# A helical minibinder for a Rickettsia tetratricopeptide repeat protein

The surface this binder covers is a mostly helical patch near the start of the target sequence, where tyrosines and leucines lie among polar and charged side chains. The target is a tetratricopeptide repeat protein from Rickettsia sp. MEAM1, and the binder is a 63-residue miniprotein with two helices joined by a loop. All structures and binding outcomes here are predicted, and none comes from a measurement.

Target sequence: MEVYNQAIQVNPHYAETYNNKGSSLASLGRHEEALEVYNQAIQINPHYAGTYSNKGSSLAALGRHEEALEVYNQAIQINPKCAGTYNNKGLSLAKLGRHEEALELYDQAIQLNPKYAETYNNKGLSLA

Starting binder: SKYKKQLEKELKRLDKFLKKWPRFFKKNKKNGKKVKKGAKRYEKESKKFDARFKKLKELIAAE

Co-folded model of the target and the binder:
Amino acid sequence: MEVYNQAIQVNPHYAETYNNKGSSLASLGRHEEALEVYNQAIQINPHYAGTYSNKGSSLAALGRHEEALEVYNQAIQINPKCAGTYNNKGLSLAKLGRHEEALELYDQAIQLNPKYAETYNNKGLSLA
Amino acid sequence: SKYKKQLEKELKRLDKFLKKWPRFFKKNKKNGKKVKKGAKRYEKESKKFDARFKKLKELIAAE
């Protein structure tokens, strides 16, 4: 039992497949179902930053921006070098009206990936 | 779109795949050779699903 559970829990591909299921549901607009699947992926591997970032995106799509900030922070804690997570956190901050904080996150995303065109557009919207 | 319908079909196939493998590992939990061989096969098939999902998501995004 323990060897089987440990092998499943520490196998990053098991969690990645659940995460990809969740992101596919999100692409179909089925965000509440995606959240359930992301939680399954987190139970399998609680250290995969991509799942927390994807969970935050689905929370944000449902308008649950403060909850999205919490899971984006978890993603950043695991991987502080993912530009997409900073961009997405900035979007949720902007939706909450916290534009100065959003600009700081967009700048971090640009520093990590200067060719991330979406972030430049989002920064422009928050400066307007 | 036809790509969204195909993605829904692939999600149903993935659901069956994800139910099959926990049953396999639970059944064979004390046979380390079967568990190691099964994990490798599961990984290979999971990568095929991931590639198909990536392609379908890219096609949907291009619409």

Each variant is made from the current lead, the best design so far, and compared with it. Substitutions always refer to the binder.

## The middle of the patch and its rim

Problem: Binder Y42, in the second helix, rests against target Y14. How does Y42M compare with the starting design?

Solution: It ranks about the same and is not kept. Methionine touches target N11 and Y14, and binder L18 also reaches Y14, while binder K57 stops packing against target S27. The aromatic ring seems dispensable here.

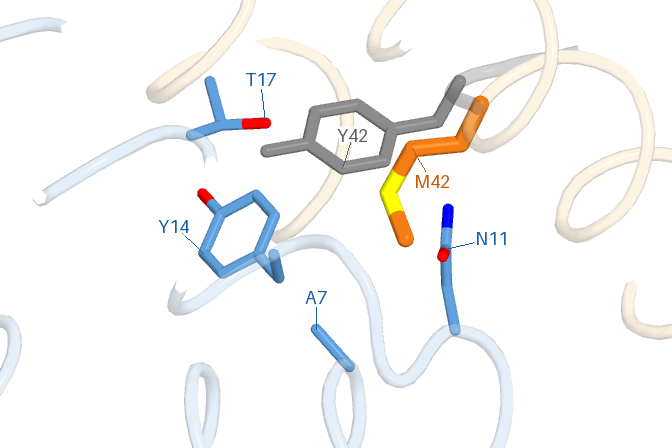
Y42M beside target A7, N11, Y14 and T17, with the old side chain gray, the new one orange and target residues blue. These views use one predicted model apiece and draw its polar contacts as dashes; the text goes by what most predictions agree on, which may be fewer bonds.

Problem: Binder L11, in the first helix, packs against target K21 and L25. What does L11F do?

Solution: The variant ranks lower, with no reliable docked arrangement. Phenylalanine is also hydrophobic, so the likely difficulty is fitting a broad, rigid ring into a site that suits leucine.

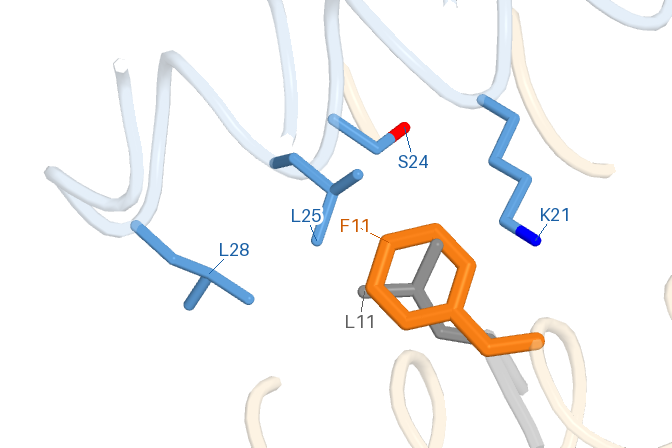
L11F with target K21, S24, L25 and L28.

Problem: Further along the first helix, binder L18 lies against target Y18. How does L18P fare?

Solution: It ranks worse, and its placement on the target is uncertain. Proline probably forfeits leucine's packing against the ring, and it also lacks the backbone NH that a helix needs for hydrogen bonding.

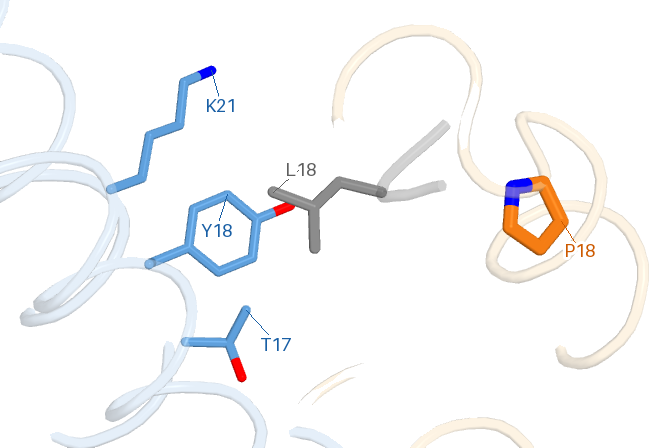
L18P overlaid on the lead's pose, near target T17, Y18 and K21.

Problem: Binder A39, in the second helix, has no stable contact with the target. What follows from A39K?

Solution: The ranking drops, and the complex cannot be modelled with confidence. The contacts do not explain this, although a long, charged side chain might crowd a space where alanine fits.

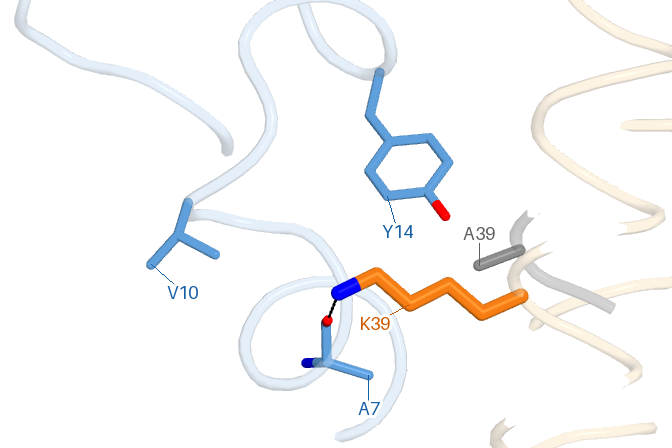
A39K with target A7, V10 and Y14.

Problem: Binder W21, in the first helix, makes no consistent target contact. Where does W21R rank?

Solution: Higher, and it becomes the current lead. Arginine hydrogen-bonds to the backbone of target A7 and packs against target Y14. Binder D50 gains a hydrogen bond and packing with target T17, while binder Y42 and K57 lose their packing on target Y14 and S27, respectively. Arginine's flexible stem and polar tip probably reach partners that tryptophan cannot.

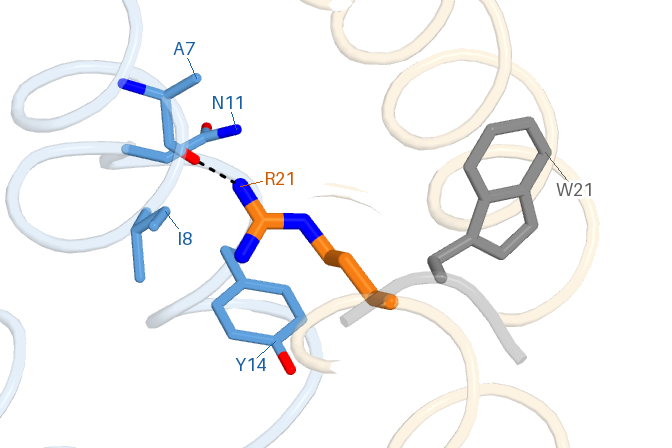
W21R with target A7, I8, N11 and Y14.

## Where the two binder helices meet the target

Problem: Binder L7 packs against target S24 and L28, binder L14 against target T17 and K21, and binder K57 hydrogen-bonds to target S23. What is the combined effect of L7Q, L14F and K57H?

Solution: This variant ranks far worse and finds no dependable pose. A more polar position 7, a bulkier position 14 or a shorter position 57 could each be responsible.

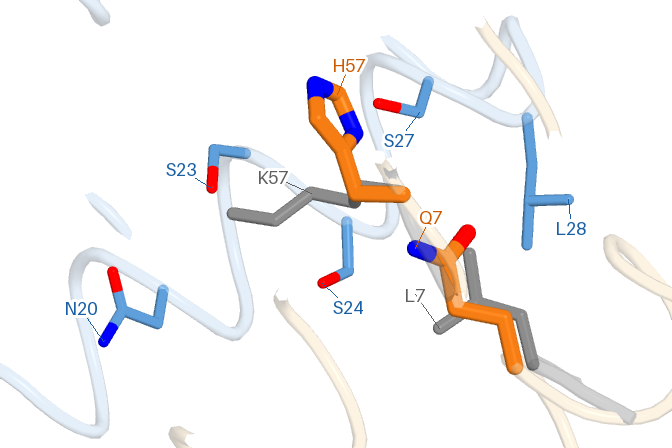
K57H and L7Q overlaid on the lead's pose, near target N20, S23, S24, S27 and L28.

Problem: Binder L11 contacts target K21 and L25, and binder E43 touches target H13. Binder D50 hydrogen-bonds to target T17 and N20, close to the like charge of target E16. How do L11E, E43P and D50T fare together?

Solution: They rank much lower, with no trustworthy model of the complex. A charge in a hydrophobic contact and a proline in a helix are both plausible causes, so little can be concluded about threonine at 50.

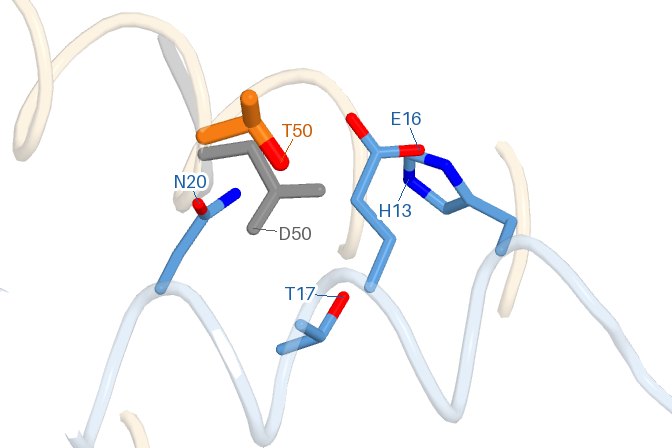
D50T overlaid on the lead's pose, near target H13, E16, T17 and N20.

Problem: Binder F53, in the second helix, only grazes target S24. What does F53M do?

Solution: It ranks far higher and takes over as the current lead. Methionine packs against target N20, and binder L11 adds a contact with target S24. A slimmer, more flexible side chain may let both helices settle more snugly on the target.

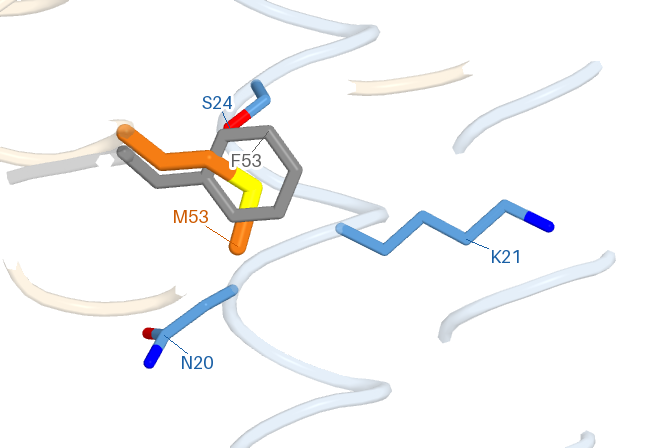
F53M with target N20, K21 and S24.

Problem: Binder L11 now touches target K21, S24 and L25. How does L11K compare?

Solution: It ranks far worse, and no convincing docked model emerges. Lysine replaces a branched hydrophobic group with a positive charge near target K21, which plausibly costs packing and adds repulsion.

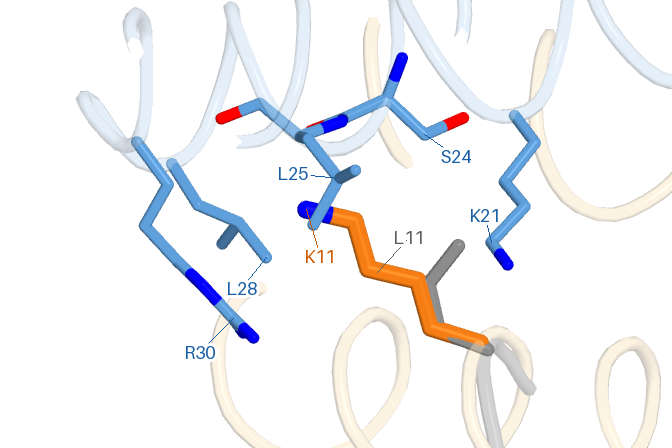
L11K overlaid on the lead's pose, near target K21, S24, L25, L28 and R30.

Problem: Binder K4 leans on target L28, binder D15 forms a salt bridge with target K21, and binder R21 lies against target Y14. What happens with K4G, D15E and R21Y?

Solution: The ranking falls steeply, and the pose becomes uncertain. Glycine removes a packing side chain, glutamate lengthens the acid's reach, and tyrosine gives up arginine's flexibility and charge. Their separate effects cannot be told apart.

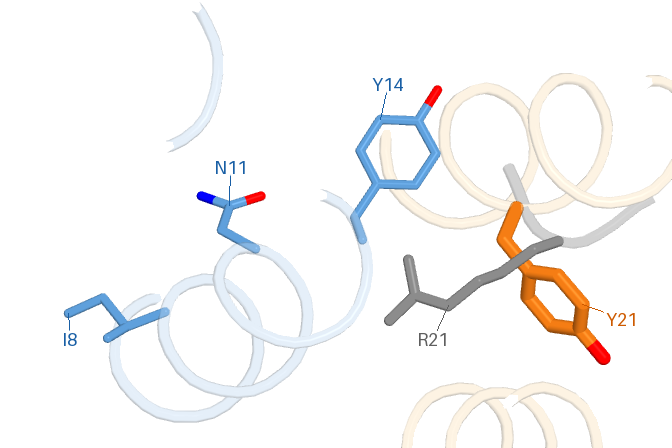
R21Y with target I8, N11 and Y14.

Problem: Binder E43 touches target H13. Binder D50 hydrogen-bonds to target H13, T17 and N20 near the acidic E16, and binder K57 hydrogen-bonds to target S23 and packs on S24. Where does the combination E43D, D50I and K57R rank?

Solution: It ranks better, and all three substitutions pass into the current lead. Binder D43 packs against target N11 and H13 and hydrogen-bonds to H13. Binder I50 packs against target E16, T17 and N20. Binder R57 hydrogen-bonds to target S24 and to both the side chain and backbone of N20, while lying along S23, S24 and S27.

Removing the charge next to target E16 may repay the hydrogen bonds lost at 50, and arginine's several donors suit a polar patch. No single substitution can be given the credit.

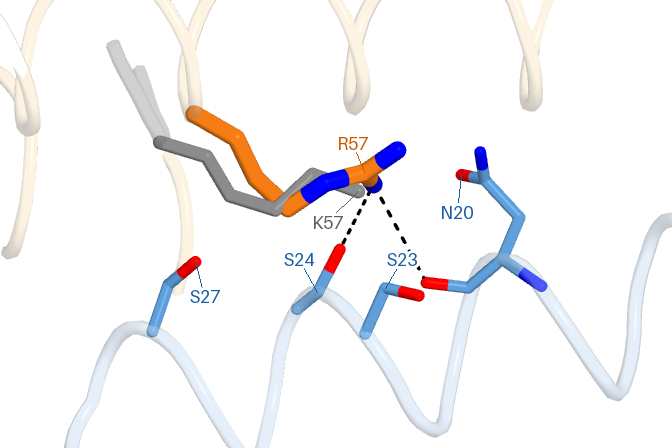
K57R with target N20, S23, S24 and S27.

## The edge near the target's N terminus

Problem: Binder F25, late in the first helix, touches target Y4 and I8 in the starting design but has no persistent contact in the current lead. What does F25L change?

Solution: The rank is essentially unchanged, so the lead stays. Leucine packs against target Y4 and A7, binder L18 reaches target T17, and binder A39 reaches target V10. Added contacts evidently need not improve a design.

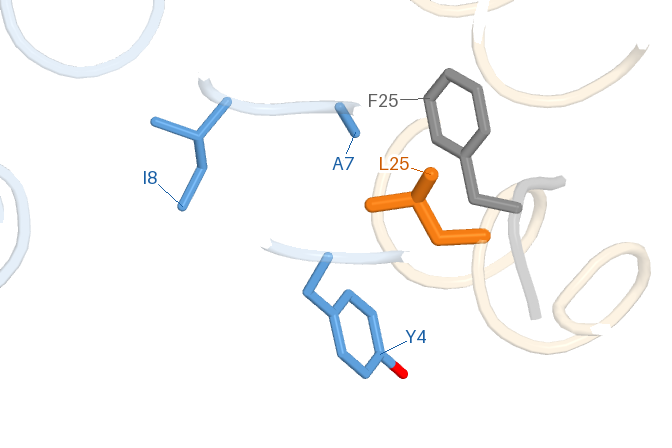
F25L with target Y4, A7 and I8.

Problem: Binder V35, early in the second helix, just brushes target Y4. How does V35I fare?

Solution: It ranks level with the lead and is not adopted. The slightly longer side chain packs against target A7, but this edge seems to contribute little.

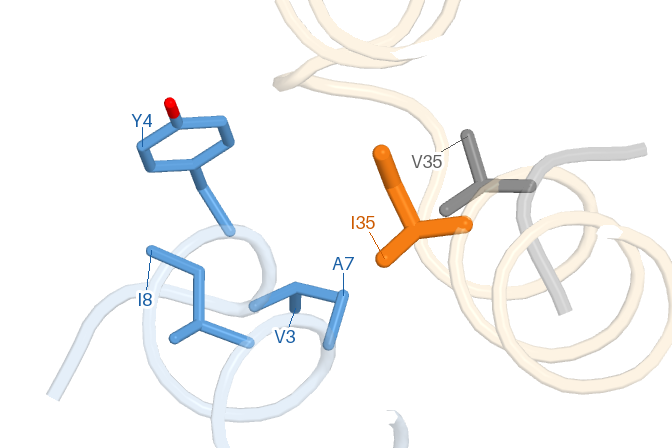
V35I with target V3, Y4, A7 and I8.

## The helical faces and the connecting loop

Problem: Binder L14 packs against target T17 and K21, binder R21 against target Y14, and binder I50 against target E16, T17 and N20. What is the result of L14Q with R21W and I50D, the latter two restoring starting residues?

Solution: The variant ranks far lower. Binder Q14 keeps only target K21, W21 has no lasting contact, and D50 hydrogen-bonds to target H13, T17 and N20. Binder L11 loses target K21 and binder D43 loses target H13, although binder Y42 and K47 gain interactions with target Y14 and H13, respectively. The new hydrogen bonds apparently do not offset the lost packing, but the cost cannot be assigned to one position.

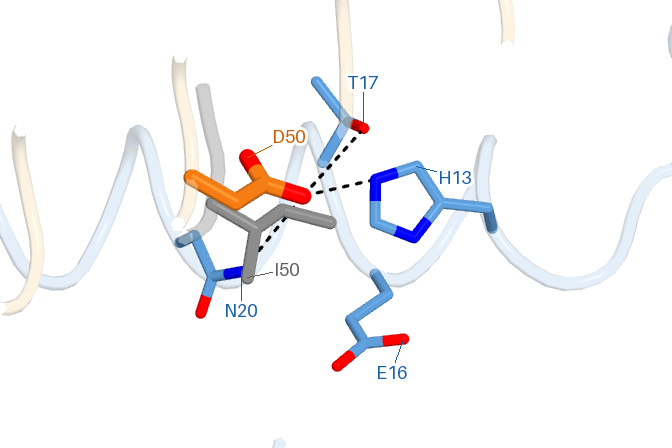
I50D with target H13, E16, T17 and N20.

Problem: Binder D15 pairs with the charge of target K21, binder K36 has no regular target contact, and binder F49 scarcely meets target N20. How do D15F, K36I and F49L rank?

Solution: Much worse, with no well-defined complex. Losing the salt bridge is a natural suspect, though the other two substitutions could disturb the binder's own fold.

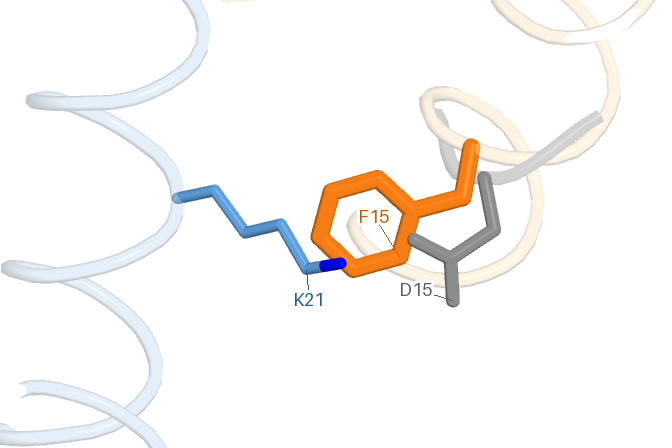
D15F overlaid on the lead's pose, near target K21.

Problem: Binder L11 sits against target K21, S24 and L25. What does the uncharged, polar substitution L11Q do?

Solution: It ranks far below the lead and cannot be placed reliably. Charge alone therefore does not explain this position's sensitivity. Taken with phenylalanine and lysine, the result suggests a need for both leucine's shape and its hydrophobicity.

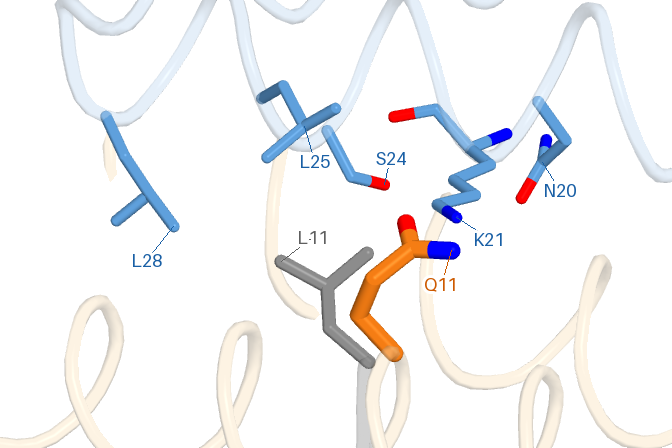
L11Q overlaid on the lead's pose, near target N20, K21, S24, L25 and L28.

Problem: Binder K30, in the loop, has no sustained contact with the target. What comes of K30R?

Solution: The two designs rank about equally, and the lead is retained. Arginine also stays off the target, while binder F25 picks up target A7. A swap that preserves charge outside the interface probably changes little.

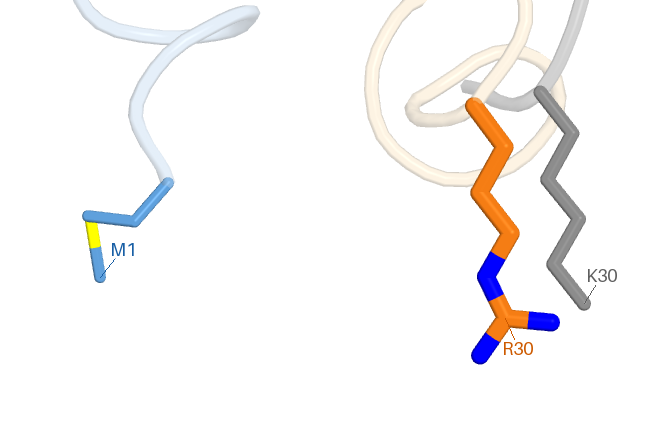
K30R with target M1.

Problem: Binder L18 rests on target Y18. How does L18N compare?

Solution: It ranks far worse, and the docking is again uncertain. Asparagine and proline both lack leucine's projecting hydrophobic branch and are poorer helix formers, so either property may underlie the two results.

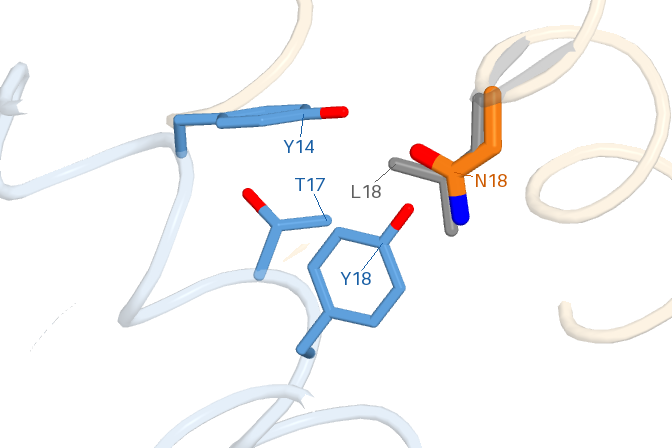
L18N overlaid on the lead's pose, near target Y14, T17 and Y18.

Problem: Binder L14 packs against target T17 and K21, while binder F25 and K36 make no firm target contacts. What is the effect of L14V, F25E and K36E?

Solution: The variant ranks lower. Valine hardly reaches target T17 and K21, and neither glutamate engages the target, although binder L18 gains target T17 and binder K54 gains target N20. Shortening position 14 is a plausible cause, but the added negative charge may also matter.

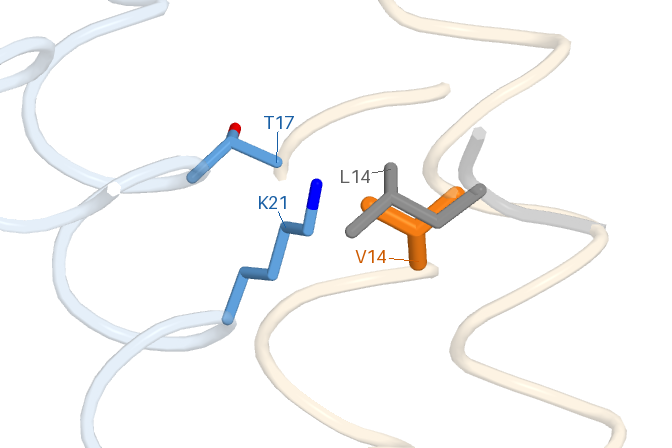
L14V with target T17 and K21.

## What the target wants

The best design overall carries W21R, E43D, D50I, F53M and K57R. It ranks far higher than the start, and its interface is predicted with confidence.

Final binder: SKYKKQLEKELKRLDKFLKKRPRFFKKNKKNGKKVKKGAKRYDKESKKFIARMKKLRELIAAE

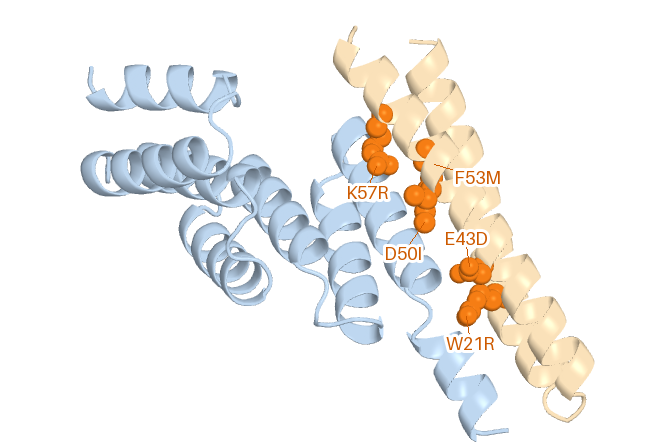
The final complex, with the target pale blue, the binder pale orange and side chains that differ from the start as orange spheres.

On the binder's first helix, the predictions favor leucines at 7, 11, 14 and 18, covering target T17, Y18, K21, S24, L25 and L28. The evidence is clearest at 11 and 18, since 7 and 14 change only in combinations. Binder D15 and E8 form salt bridges with target K21 and R30, respectively, and arginine is preferred over tryptophan at binder position 21, beside target Y14.

On the second helix, the predictions favor flexible methionine at 53 against target N20, the only single substitution to give a large gain. They also favor, as a set, a short acid at 43 by target H13, a hydrophobic side chain at 50 by target E16 and T17, and arginine at 57 by target N20 and S24.

The predictions argue against polar, charged or aromatic replacements for binder L11, asparagine or proline at 18, and lysine at 39. More tentatively, they discourage breaking the salt bridge to target K21 or placing an acid beside target E16. The conservative swaps tried at binder positions 25, 30, 35 and 42 make little difference.